Side-chain changes in a nanobody against a PepSY domain-containing protein

The target was a PepSY domain-containing protein from Flavobacteriales: MTTEKFDITTFEKNKVNGECNYILEDGTKIKQFSTNEYYIEIITPPKPALFERYKKFYKTGELYLFFIIFPNDFIKLRKEYDKTGKLIEEIDYDKPFKFTFEQLLDLIKKEKDTIDLFDKHTIISRGVIEQDTVWEIVYRKTYGRRERIIVDGITGEILKRNYYLHLDN

The starting binder was a nanobody: QVQLVESGGGLVQAGGSLRLSCAASGSIFSINTMGWYRQAPGKQRELVATIDFFLDTKYADSVKGRFTISRDNAKNTVYLQMNSLKPEDTAVYYCRHSRDRGGYTLDYWGQGTQVTVSS

Predicted complex (target, then binder):
Amino acid sequence: MTTEKFDITTFEKNKVNGECNYILEDGTKIKQFSTNEYYIEIITPPKPALFERYKKFYKTGELYLFFIIFPNDFIKLRKEYDKTGKLIEEIDYDKPFKFTFEQLLDLIKKEKDTIDLFDKHTIISRGVIEQDTVWEIVYRKTYGRRERIIVDGITGEILKRNYYLHLDN
Amino acid sequence: QVQLVESGGGLVQAGGSLRLSCAASGSIFSINTMGWYRQAPGKQRELVATIDFFLDTKYADSVKGRFTISRDNAKNTVYLQMNSLKPEDTAVYYCRHSRDRGGYTLDYWGQGTQVTVSS
């Protein structure tokens, strides 16, 4: 159950170009905007926190969807609520991955190449490739060359290392 | 690393309906935006509709109220339900899969599927 509501009055009063952006005293960044159907709020805690919260609210203000995400890469958790605040669906995207993201970070630290999690060319993906549950790490080693590491999502075994050449836009 | 397989195009009379599908393969649990663009002969490719991983949608004005985009994240598939079709909807429809990384966009495009609406 949730009673969370979007503060519509404050948002409409303070928005600039359809957005509100502010920083709390602890350094947490808040971004708010609206679509035709929903209000959106993105909550970004200060480093060293890695995960953001993404919230969608009905135009009447009730919480509709809640996500925990690694920004721009993958979703950890999705919750859906009805207008009375009842949880009607929950998807734990971490559940298939016994080799966790935190363990993946430890693996990354042991690599000879320095892999910067916040570099715009670093991509951490996860999913199913040829029926295997896997993590995928892509990073730029040199201009035009992307390194790729496939890690077993259950065991943490490195299944594949390769590279590809790619011209960036 | 993302491959897109489109289906559902064809020939239909004005006022009819078609449903396009586009299945994406590869790293399917990653945050992405999928959508449809179209290109008629002699015209530039134009946006039709997009849907992001959080289910937020955008539509071109010319299709609002007639077309509906949806997605099934478990199947990594995007759909375009096209109702009340008009001859001006005739075009090649392209599926797009994109990821935005701090102002840098990774794009993948399908081969296109022909939609022809006869009067």

The site lay across target strands and neighbouring loops. With residues numbered sequentially along each chain, the binder's Ile31 (CDR1), Phe53 and Phe54 (CDR2) rested on a largely hydrophobic patch formed by target Tyr54, Phe67, Ile69, Phe74 and Ile75. Binder Asp56 paired with target Lys56, and Arg99 and Arg101 of CDR3 with target Asp73. All structures and binding outcomes were computed, and none was measured experimentally. Each candidate was compared with the parent sequence, meaning the best design up to that point.

Given Phe29Leu and Ile31Met in CDR1, the first candidate was expected to bind about as well as the parent sequence, which was retained. Leu29 left target Arg126 and Gly127, and Met31 gave up isoleucine's packing and backbone hydrogen bond around target Asp73. New contacts from binder Ile28 to target Ser125 and Glu136 may have compensated.

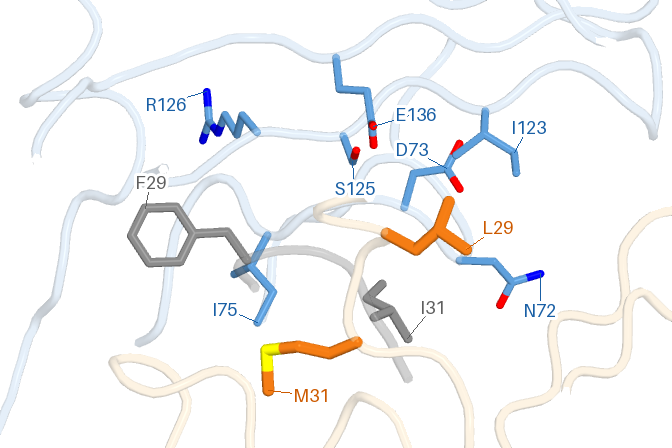
Ile31Met and Phe29Leu near target Asp73, Ile75 and Arg126, with old side chains gray, new ones orange and target residues blue. Dashes in these pictures mark polar contacts in a single prediction; some don't hold up in repeat predictions, and the text doesn't count them.

The Asp52Val form of the binder was predicted to grip the target far less tightly and was discarded. Asp52 had only grazed target Tyr54, yet the variant yielded no reliable pose. Direct contacts did not explain this, although the aspartate may have supported the shape of CDR2.

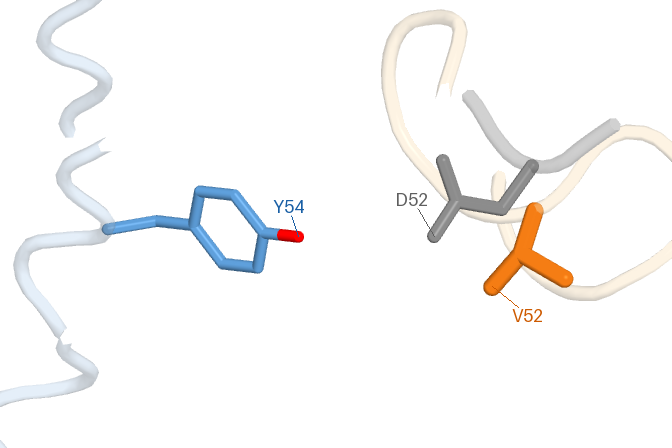
Asp52Val beside target Tyr54.

The candidate with Phe53Leu and Asp56Gln in CDR2 behaved in the model as a weaker binder and was dropped. Leu53 still rested on target Ile75, but neutral Gln56 replaced the salt bridge to target Lys56 with hydrogen bonds to that lysine and Thr35. Binder Ile31 also lost part of its hold, so the missing charge was only one possible cause.

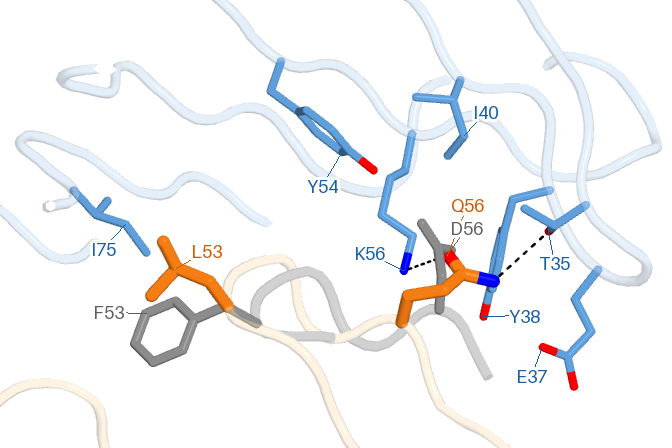
Asp56Gln and Phe53Leu with target Thr35, Lys56 and Ile75.

With Phe53Trp, Leu55Ala, Arg101Thr and Leu106Thr, the next candidate was expected to surpass the parent sequence, and it took that role. Trp53 stayed on target Ile75, Ala55 gained a backbone hydrogen bond to target Lys56, and Thr106 made no lasting contact. Thr101 exchanged the salt bridge to target Asp73 for packing on Ile123. The binder shifted, pairing the backbones of its Gly26 and Ile28 with target Glu130 and Val128. No single mutation could be credited.

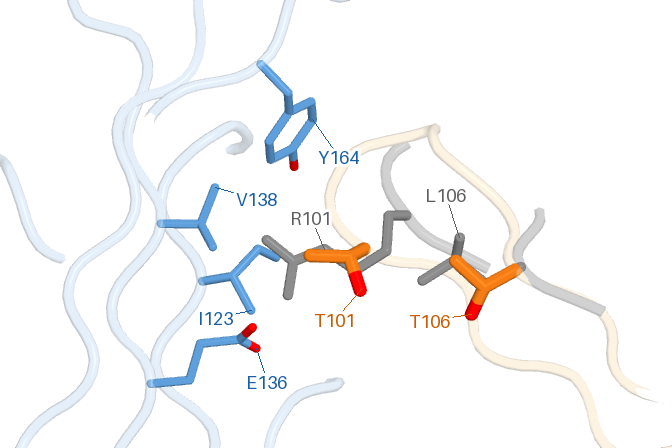
Arg101Thr and Leu106Thr near target Ile123 and Tyr164, with the old binder laid onto the new pose.

Ser27Leu with Phe54Leu loosened the predicted grip, and neither was kept. Leu27, like the serine, only brushed the target near Val128. The smaller Leu54 still met target Tyr54 and Phe67 but no longer reached Ile69 or Ile75. The pose moved and CDR1 lost its new backbone pairing, either of which could have added to the cost of reduced hydrophobic cover.

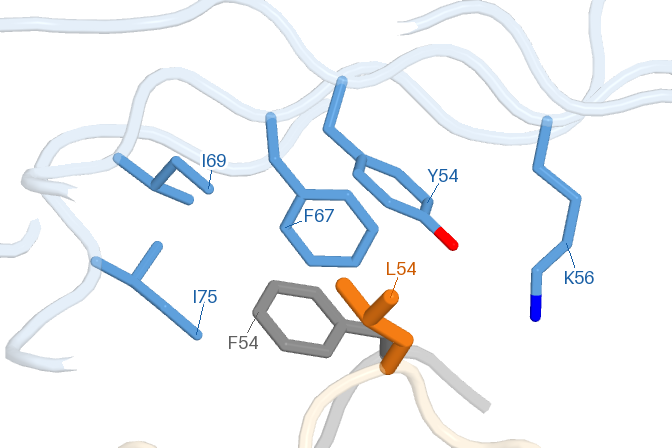
Phe54Leu against target Tyr54, Phe67, Ile69 and Ile75.

The Ser30Thr variant was modelled as a poorer binder and was set aside. Thr30 preserved the backbone pairing with target Arg126 but lost serine's side-chain hydrogen bond to that residue and its packing on target Phe74. Binder Gly26 and Ile28 also lost contacts, suggesting that the extra methyl group fitted badly in this pose.

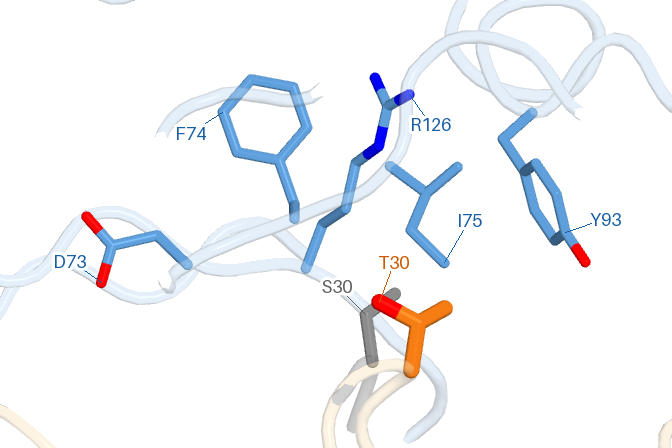
Ser30Thr near target Phe74 and Arg126.

Given Phe54Arg and Thr101Arg, the candidate was expected to outperform the parent sequence, which it replaced. The restored Arg101 recovered its salt bridge with target Asp73 and hydrogen-bonded to the backbone of target Lys120 and Thr122, a natural role for a guanidinium group. Arg54 kept its contacts with target Tyr54 and Lys56 but withdrew from Phe67, Ile69 and Ile75, a patch that binder Trp53 covered in the shifted pose. Binder Gly26 now paired with target Val128. The contributions of the two arginines could not be separated.

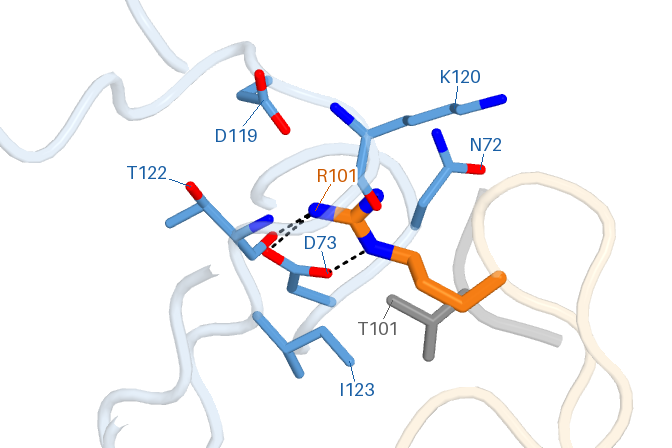
Thr101Arg with target Asp73, Lys120 and Thr122, the old binder laid onto the new pose.

The form carrying Phe29Glu and Asp56Gly was predicted to hold the target less tightly and was not pursued. Glu29 lost the ring's packing on target Ser125 and formed no salt bridge with nearby Arg126. Gly56 had no side chain to pair with target Lys56. The binder moved, and its Gly26, Trp53 and Arg101 each lost contact with part of the site.

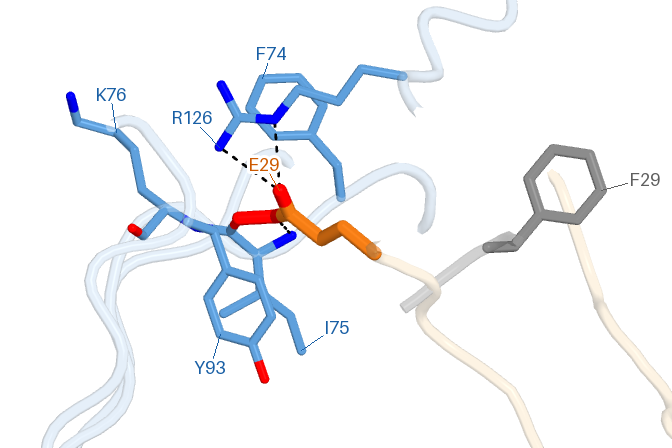
Phe29Glu near target Phe74 and Arg126, with the old binder laid onto the new pose.

The candidate combining Trp53Phe, Arg54Phe, Ala55Leu and Asp100Glu behaved computationally as a much weaker binder and was rejected. Of the target residues under the tryptophan, Phe53 retained just Ile75, while Phe54 took over Tyr54, Phe67 and Ile69. Leu55 and Glu100 scarcely met the target, and binder Gly26 lost its backbone pairing. The original CDR2 apparently suited the site less well than the version built around one broad indole, although Glu100 could also have contributed.

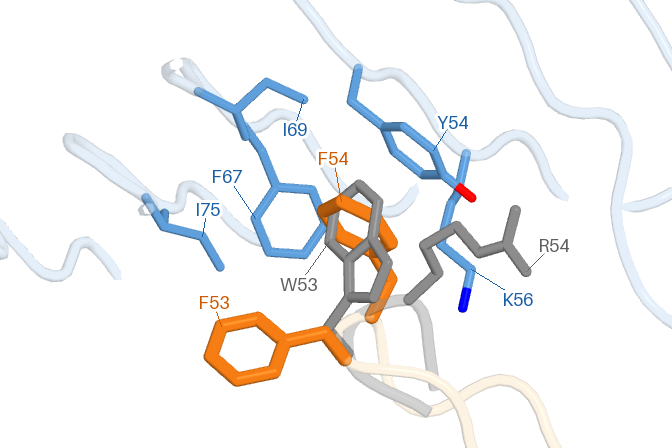
Arg54Phe and Trp53Phe over target Tyr54, Phe67, Ile69 and Ile75.

With Arg54Phe and Asp56Asn, the variant was expected to fall far short of the parent sequence, which stood. Phe54 spread across the hydrophobic patch while binder Trp53 lost target Tyr54, as though the rings competed for one surface. Asn56 hydrogen-bonded to target Tyr54 and Lys56 but could not form a salt bridge. The pose shifted, again breaking the bond from binder Gly26 to target Val128.

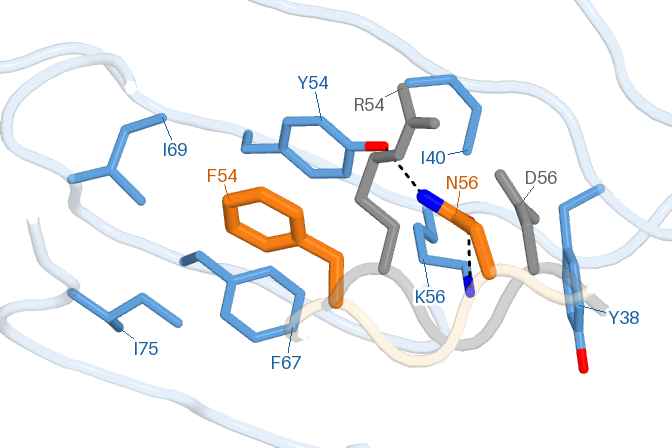
Arg54Phe and Asp56Asn with target Tyr54, Lys56, Phe67 and Ile69.

Trp53Lys with Tyr104Lys gave a far weaker predicted grip and was abandoned. No dependable pose emerged. Trp53 had covered the hydrophobic patch, where a charged amine would be costly to bury, and Tyr104 in CDR3 had lain against target His121, His166, Asp168 and Asn169. Either replacement might have been responsible.

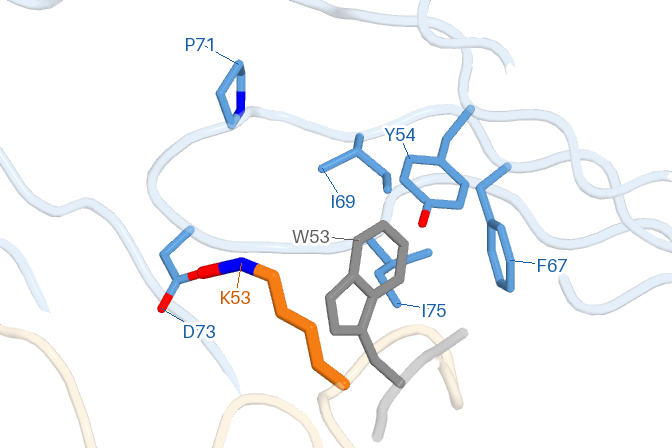
Trp53Lys beside target Tyr54, Phe67, Ile69 and Ile75.

The candidate with Ser30Thr and Tyr104Ser was modelled as an improved binder and became the parent sequence. Thr30 kept serine's contacts with target Ile75 and added packing on Tyr93 and backbone pairing with Asp73. Ser104 relinquished tyrosine's contacts and settled against target Lys120. Position 30 had moved from target Arg126 to Ile75 since threonine was first tried, which may explain the different result, though Tyr104Ser could equally have supplied the gain.

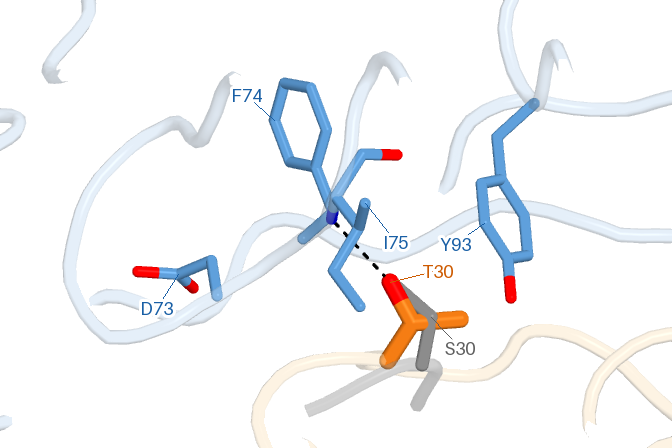
Ser30Thr among target Asp73, Ile75 and Tyr93.

Given Ser104Ala alone, the variant was expected to bind better than the parent sequence, and it was carried forward. Ala104 still lay against target Lys120, and binder Arg99 gained a hydrogen bond to that residue's backbone. The hydroxyl was apparently dispensable, and a methyl group may have suited the aliphatic part of the lysine better.

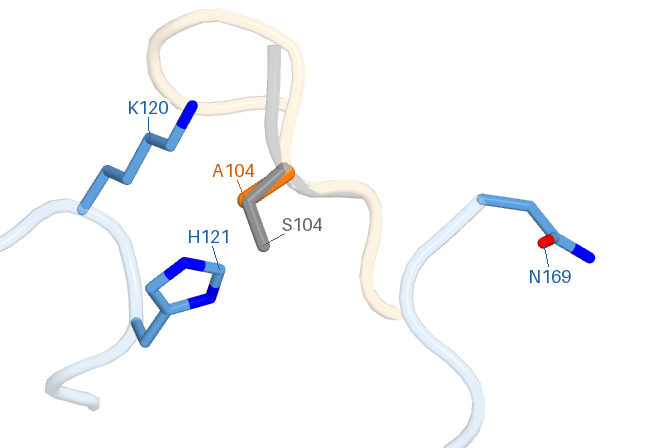
Ser104Ala near target Lys120 and His121.

The Trp53Phe and Arg54Tyr form was predicted to grip far less tightly and was discarded. With no credible pose, its contacts could not be read. The parent sequence had relied on Trp53 to span the hydrophobic patch, with Arg54 alongside on target Tyr54, and two smaller rings again seemed a poor substitute.

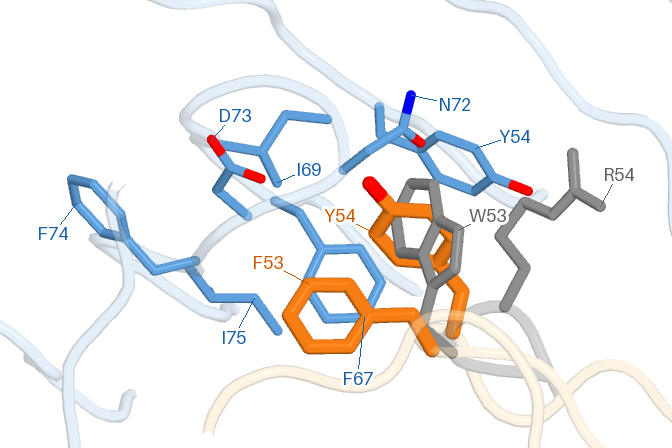
Trp53Phe and Arg54Tyr near target Tyr54, Phe67, Ile69 and Ile75.

Variant Gly102Thr behaved in the model as a severely compromised binder and was not retained. The CDR3 glycine had made a backbone hydrogen bond to target Lys120, which threonine hardly reached. The binder shifted, and its Gln1, Gly26 and Ser27 lost contacts elsewhere in the site. The loop probably needed the compactness or backbone freedom of glycine.

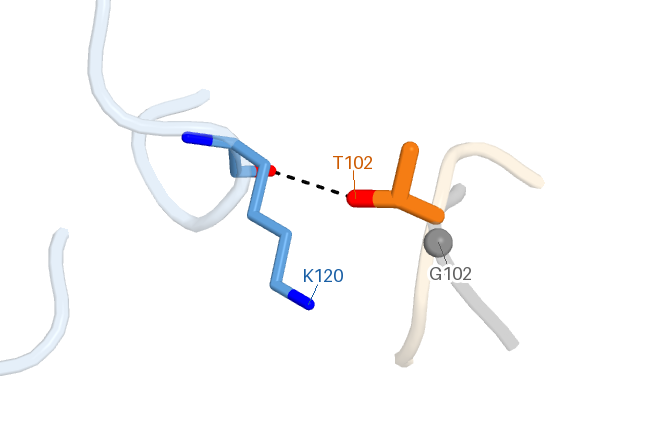
Gly102Thr beside target Lys120, with the old binder laid onto the new pose.

With Thr30Leu, the candidate was expected to bind far more weakly than the parent sequence, which remained in place. Leu30 kept the packing on target Tyr93 but lost the hydrogen bonds to Asp73 and Ile75. The pose changed, and new contacts from binder Phe29 and Arg99 did not offset losses at Gln1, Gly26 and Ser27. A small hydroxyl-bearing side chain seemed to be preferred here.

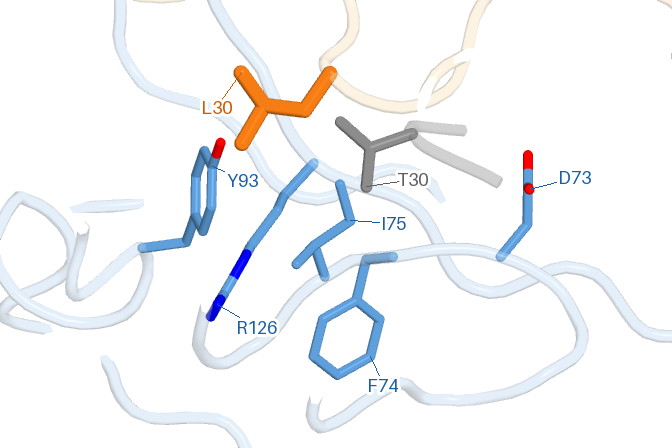
Thr30Leu near target Asp73, Ile75 and Tyr93.

Gly26Val with Ile31Leu greatly weakened the predicted grip and was rejected. Leu31 reproduced isoleucine's contacts, whereas Val26 traded backbone pairing with target Val128 for packing on Val128 and Ile129. Binder Phe29 gained contacts around target Tyr93, while Gln1 and Ser27 lost some of theirs. The glycine replacement was the likelier cause, although it was not tested alone.

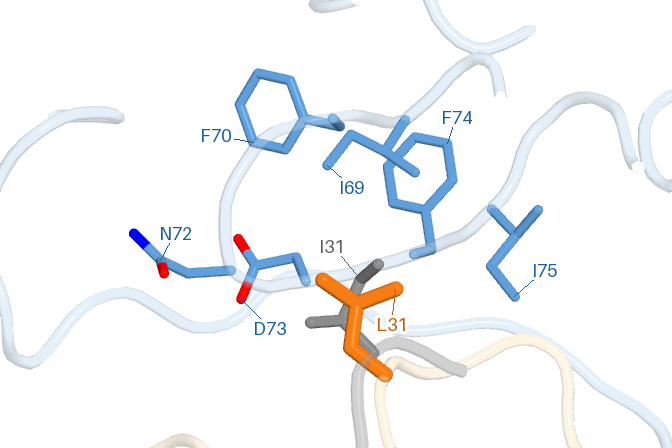
Ile31Leu among target Ile69, Asn72, Asp73, Phe74 and Ile75.

The best design overall was the Ser104Ala candidate, which had a confidently modelled interface and was predicted to bind far better than the starting nanobody. It differed from the start by Ser30Thr, Phe53Trp, Phe54Arg, Leu55Ala, Tyr104Ala and Leu106Thr.

Its sequence was: QVQLVESGGGLVQAGGSLRLSCAASGSIFTINTMGWYRQAPGKQRELVATIDWRADTKYADSVKGRFTISRDNAKNTVYLQMNSLKPEDTAVYYCRHSRDRGGATTDYWGQGTQVTVSS

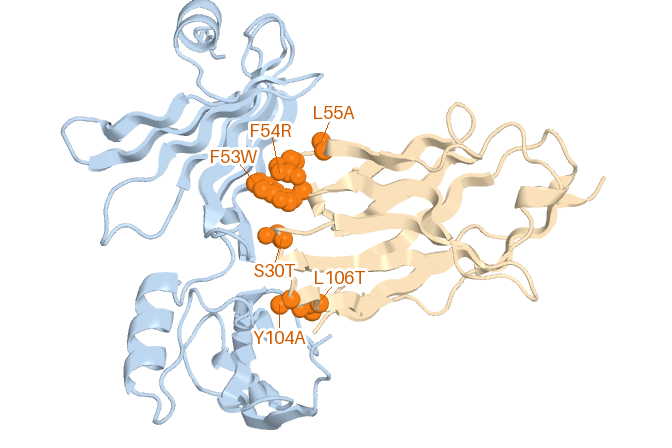
The final complex, with the target pale blue, the binder pale orange and side chains that differ from the start as orange spheres.

The predictions favored a binder that covered target Tyr54, Phe67, Ile69 and Ile75 with tryptophan at position 53, flanked by an aliphatic residue at 31 and arginine at 54. They also favored complementary charges, with binder Asp56 facing target Lys56, and binder Arg99 and Arg101 engaging target Asp73 and the backbone around Lys120. Small residues suited the close approaches: glycine at 26 against target Val128, threonine at 30 beside target Ile75, and glycine at 102 and alanine at 104 against target Lys120.

Single mutations argued against valine at binder position 52, leucine at 30 and threonine at 102. Combined mutations argued, less conclusively, against lysine or a smaller ring at 53, a second aromatic residue at 54, loss of the negative charge at 56 and bulk at 26.